The target is the molybdopterin synthase sulfur carrier subunit from Kyrpidia.

Target sequence: MRVNVLWFAELADRMNERETVIELPEGVAVRDLRGRVGDQFGQIADLLDRCMVAINGEYAGPERVLKSGDQVAFIPPVSGG

Starting nanobody, numbered sequentially along the chain: QVQLQESGGGLVQAGGSLRLSCAASGNISSIKYMGWYRQAPGKEREFVAGILLGGTDYADSVKGRFTISRDNAKNTVYLQMNSLKPEDTAVYYCAAGAKFNEPDYWGQGTQVTVSS

Folding the sequences together gives this model.
């Protein structure tokens, strides 16, 4: 299955692009995606643990299973309210 | 349906600041993304800034000068425009939709004119 991953802020700068289509096995959850992204894109691996994940505009926990066509956003933490 | 109403445009001197607002009404539960676009005379409409949850992105030409923010309680997005240049002169459109940078709804636009 394919998901569209959005990169924001420093993630976009390090990736030198705003989004990437990533192919995944069926049944992959958010935590597995995070691990795979860190392995595939070493330049952002150290930032990923601090990012929240949103799927189609809603925050998602690590157990949430991805579906083909999902728009997945890694959102760096917002410093200070 | 969703209605978007921009406000805050006007005439300003170069180096000045403006703050645009866009209020969403109607069936807003379908709105996840809000963004700002602009169209100068004789040019195509271009992306300026977008916000999805806390994630923000900006066109390279406005980074460091413009800031997008959102008040979810008011269903309103803002564009703070600082250090304005004559080349920022355009009609600014608010847009909204379900996915980032794929708007389904557009406002009517507000004119921003930056004089030298």
């Amino acid at each position: 299955m394919r998901v569209n991953v959005l990169w924001f802020a420093e993630l976009a700068d390090r990736m030198n692009e705003r989004e990437t289509v990533i192919e995944l096995p069926e049944g992959v959850a958010v935590r597995d995606l995070r691990g795979r992204v860190g392995d595939q894109f070493g330049q952002i691996a150290d930032l990923l643990d601090r990012c929240m994940v949103a799927i189609n505009g809603e925050y998602a926990g690590p157990e949430r299973v991805l579906k083909s066509g999902d728009q997945v956003a890694f959102i760096p933490p917002v410093s200070g309210g | 349906q969703v209605q978007l109403q921009e406000s805050g445009g006007g005439l300003v001197q170069a180096g000045g600041s403006l703050r645009l607002s866009c209020a969403a009404s109607g069936n807003i539960s379908s709105i996840k993304y809000m963004g700002w676009y602009r169209q100068a005379p004789g040019k195509e409409r271009e992306f300026v800034a977008g916000i999805l949850l806390g994630g923000t992105d900006y066109a390279d030409s406005v980074k460091g000068r413009f800031t997008i923010s959102r008040d979810n309680a008011k269903n309103t997005v803002y564009l703070q425009m600082n250090s304005l240049k004559p080349e920022d002169t355009a009609v600014y459109y608010c847009a909204a939709g379900a996915k980032f940078n794929e708007p389904d709804y557009w406002g009517q636009g507000t004119q921003v004119t930056v004089s030298s």

Every structure here is a model, and every effect on binding is predicted from those models rather than measured.

The first design carries K32I in the binder's CDR1, where the lysine lies against target G57 and forms a salt bridge with target E58. The modelled interface deteriorates, and no reliable binding pose emerges. Isoleucine is uncharged and branches near the backbone, so either the lost charge or the altered shape could be responsible.

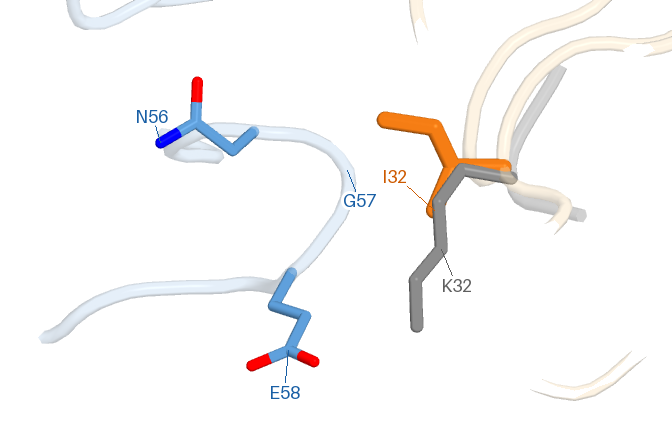
Binder mutation K32I overlaid on the earlier pose near target N56, G57 and E58, with the old side chain gray, the new one orange and target residues blue. Only one of the repeated predictions is pictured each time, with dashes for its possible hydrogen bonds; the text counts only contacts that most of the models share.

Next comes L53R/Y58L in CDR2. The leucine contacts target G57, E58, Y59 and I75, while the tyrosine's backbone hydrogen-bonds to target R18. Computed binding goes down, and the nanobody's placement becomes uncertain. A long, charged arginine may sit poorly against Y59 and I75, though the two mutations cannot be separated.

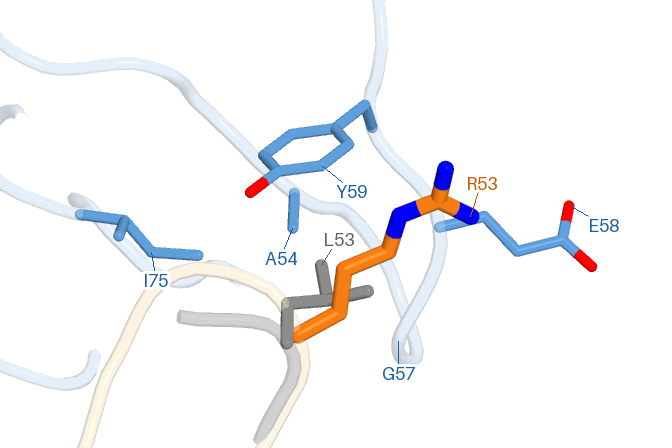
L53R overlaid on the earlier pose, with target G57, E58, Y59 and I75.

A59S adds a hydroxyl to a CDR2 alanine that only grazes target R18. The modelled interface is about as good as before, and the starting nanobody remains the running best. Serine stays just as peripheral. Binder K32 loses its salt bridge with target E58, suggesting that this pairing is not essential.

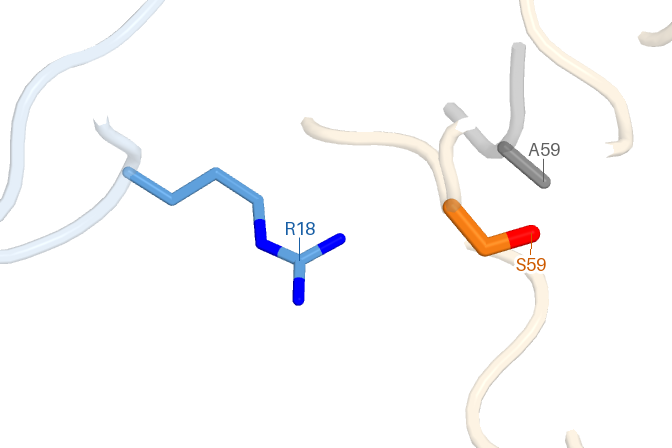
A59S beside target R18.

L53H returns to the leucine lying across target G57, E58, Y59 and I75. Computed binding goes up sharply, making this the running best. Histidine keeps the packing against Y59 and I75 and adds a hydrogen bond to the backbone of G57. Its compact polar ring probably suits a spot where greasy side chains border exposed backbone.

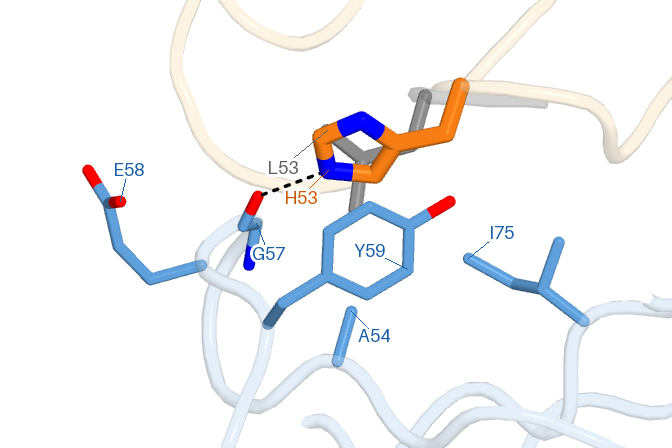
L53H among target G57, E58, Y59 and I75.

K32R replaces the CDR1 lysine, which in the running best rests on target G57. The modelled interface deteriorates badly, leaving no dependable pose. Since arginine preserves the positive charge, lysine's slimmer shape may matter here.

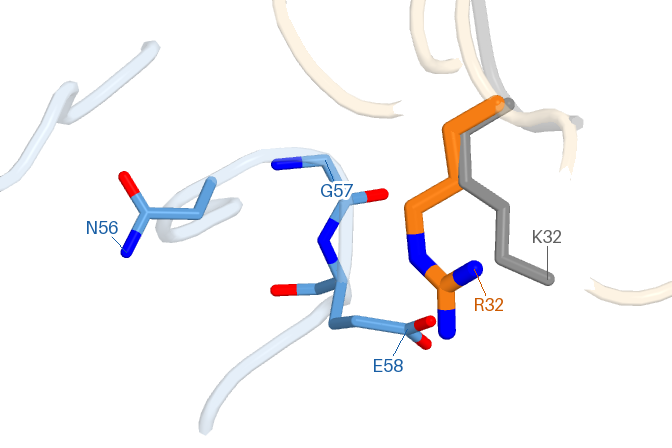
K32R overlaid on the earlier pose, near target N56, G57 and E58.

Y58W enlarges the CDR2 aromatic whose backbone bonds to target R18. Computed binding holds level, and the mutation is not kept. Tryptophan makes the same hydrogen bond, as expected of a contact that does not use the side chain.

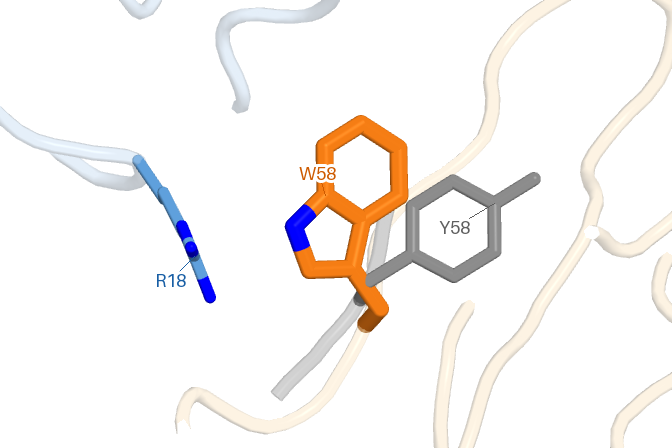
Y58W next to target R18.

L52V/G55I alters CDR2 at a leucine that packs against target G57 and a glycine that brushes target F8 and I75. Computed binding drops steeply, and the model cannot settle on a pose. Valine may fall short of G57, or isoleucine may crowd F8 and I75; either could account for the result.

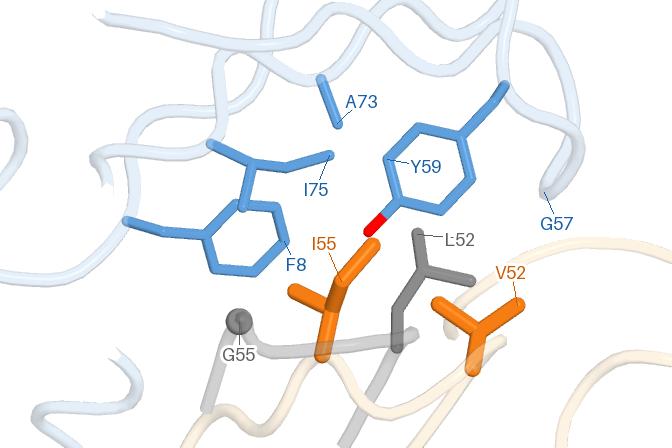
L52V/G55I with target F8, G57, Y59 and I75.

In CDR3, A98D changes an alanine in faint contact with target N56 and G57. The modelled interface deteriorates markedly. Aspartate touches those residues just as lightly, so the contacts offer no explanation, although repulsion from nearby target E58 is plausible.

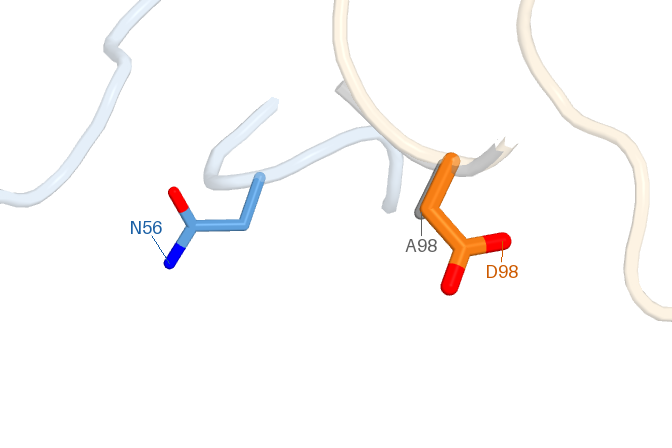
A98D near target N56.

One position along, K99R replaces a lysine lying against target N56 and Q71. The modelled interface improves, and R99 joins H53 in the running best. Arginine retains that packing and hydrogen-bonds to N56 and the backbone of target G69. Its guanidinium group can donate hydrogen bonds in several directions, which likely suits this polar patch.

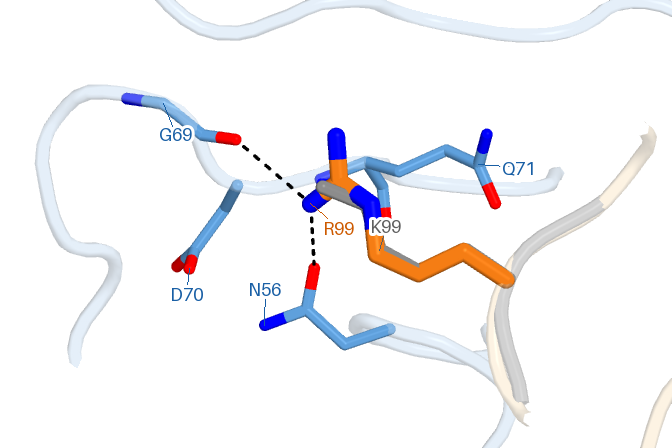
K99R with target N56, G69, D70 and Q71.

K32R is now tested alongside R99, with the binder's lysine still resting on target G57. Computed binding goes down sharply, again without a trustworthy pose. The repeat supports the idea that positive charge alone is not enough at this position.

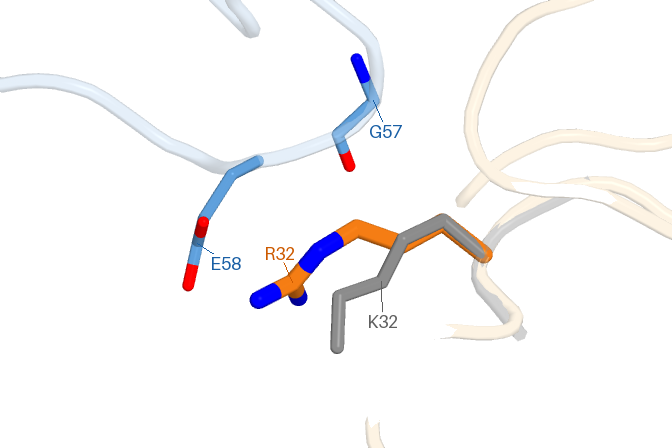
K32R overlaid on the earlier pose, beside target G57 and E58.

Y58R/A98K changes the CDR2 tyrosine that bonds through its backbone to target R18 and the CDR3 alanine that skims target N56 and G57. Computed binding goes up, and both mutations are carried forward. Binder R58 keeps the backbone bond, while K98 reaches target E58 and forms a salt bridge. That pairing is a plausible source of the gain, but neither mutation is tested alone.

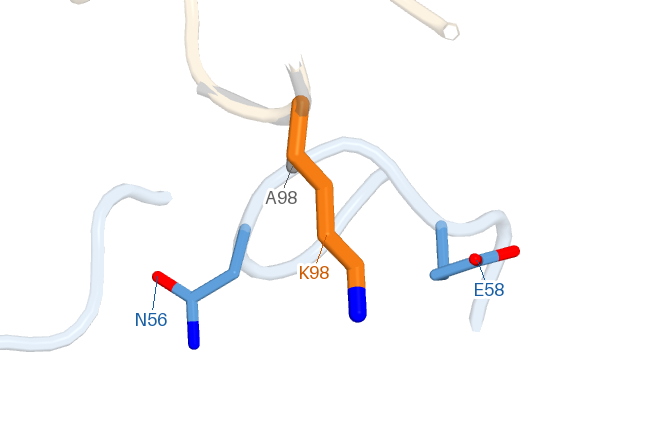
A98K with target N56 and E58.

D57E/K98L involves the binder's aspartate salt-bridged to target R18 and its lysine salt-bridged to target E58. The modelled interface deteriorates severely, with no well-defined pose. Leucine cannot pair with E58, and the longer glutamate may misalign with R18, but their shares of the loss are unknown.

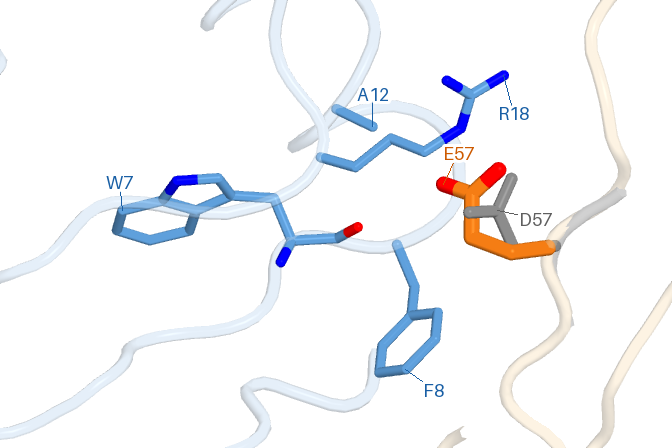
D57E overlaid on the earlier pose, with target W7, F8, A12 and R18.

G55A adds a methyl group to the CDR2 glycine at the edge of target F8 and I75. The modelled interface improves, giving a new running best. Alanine now packs against both residues, probably filling a small hydrophobic gap that glycine leaves open.

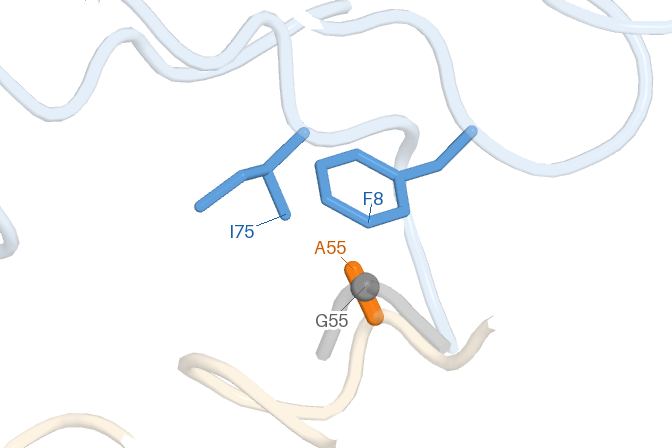
G55A beside target F8 and I75.

A55Y puts an aromatic ring in place of that methyl against target F8 and I75. Computed binding goes down by a wide margin. This is despite added contacts with target A9 and P76 and hydrogen bonds to the backbone of P76 and P77. The contacts do not explain the loss, but together with the design containing G55I, it suggests that this site accepts only a small side chain comfortably.

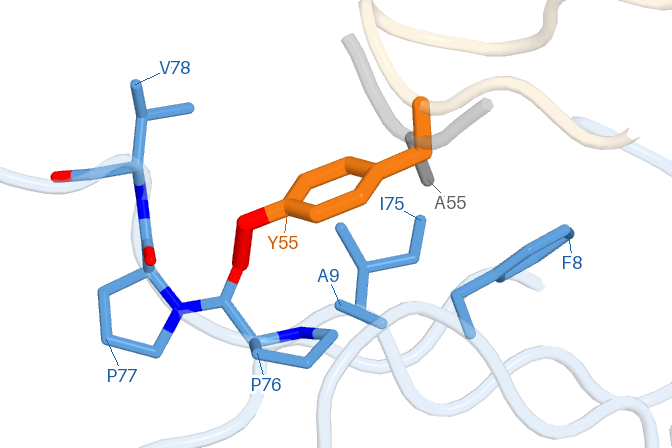
A55Y among target F8, A9, I75, P76 and P77.

K98Y replaces the CDR3 lysine, which in the current model only brushes target N56, G57 and E58. The modelled interface deteriorates. Tyrosine stays loosely near N56 and G57 and no longer touches E58. A positive charge near that glutamate may help even without a persistent salt bridge.

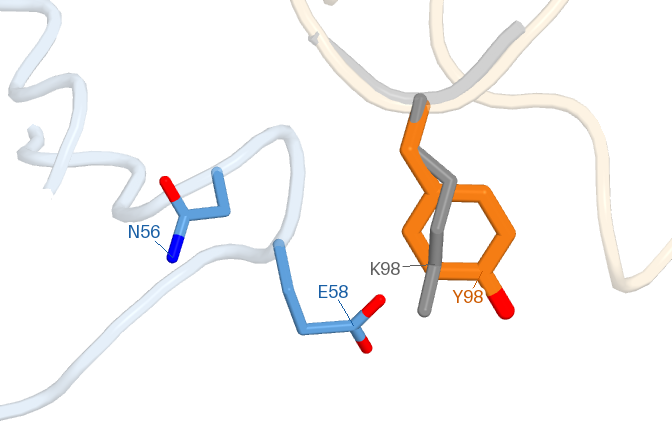
K98Y near target N56 and E58.

G54Y introduces a side chain at a CDR2 glycine with no consistent target contact. Computed binding is essentially unchanged, so the running best stands. Tyrosine lies against target I75 and V78 and hydrogen-bonds to the backbone of P76. The cost of giving up a flexible glycine may offset these contacts.

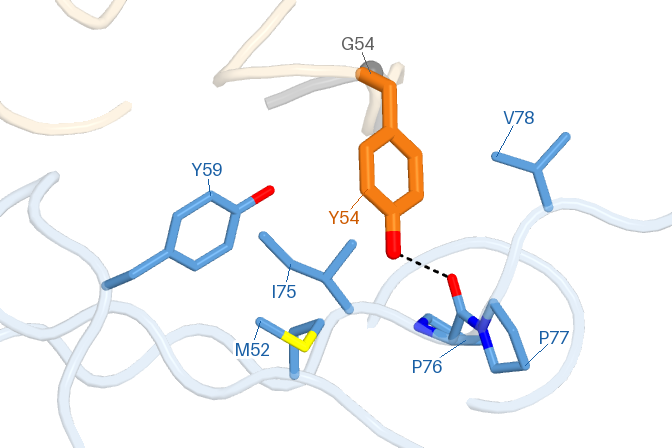
G54Y with target I75, P76, P77 and V78.

T56Y swaps a CDR2 threonine that lightly touches target F8. The modelled interface neither improves nor deteriorates appreciably, and the threonine is retained. Tyrosine packs along target S79, G80 and G81, and both it and binder R58 hydrogen-bond to the backbone of G81. This end of the target chain is probably flexible, so holding it may yield little.

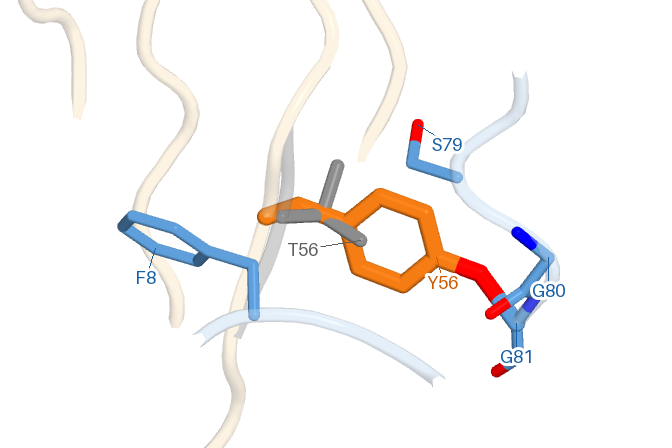
T56Y with target F8, S79, G80 and G81.

The best design overall is L53H/G55A/Y58R/A98K/K99R. It has a confidently modelled interface, and its computed binding is far above that of the starting nanobody.

Final sequence: QVQLQESGGGLVQAGGSLRLSCAASGNISSIKYMGWYRQAPGKEREFVAGILHGATDRADSVKGRFTISRDNAKNTVYLQMNSLKPEDTAVYYCAAGKRFNEPDYWGQGTQVTVSS

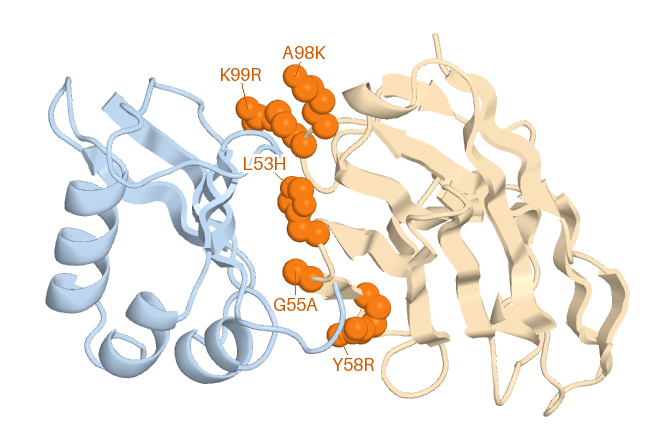
The final complex, with the target pale blue, the binder pale orange and side chains that differ from the start shown as orange spheres.

Against this target, the predictions favor close-fitting side chains on its hydrophobic patch and hydrogen-bonding or charged partners around it. Binder H53 bonds to the backbone of target G57 while packing against Y59 and I75, and a small alanine at binder position 55 fits against target F8 and I75. In CDR3, R99 supplies hydrogen bonds to target N56 and G69. Binder F100, never varied, covers target L6 and F8 and bonds through its backbone to Q71.

Around these, the favored designs keep binder K32 and L52 against target G57, a lysine at binder position 98 near target E58, and binder D57 and D60 paired with target R18. Binder position 58 contacts R18 through its backbone and accommodates tyrosine, tryptophan or arginine.

The predictions argue against isoleucine or arginine at binder position 32, bulk at 55, and an acidic or aromatic residue at 98. Extra contacts from tyrosines at binder positions 54 or 56 toward the target's C-terminal tail bring no computed benefit.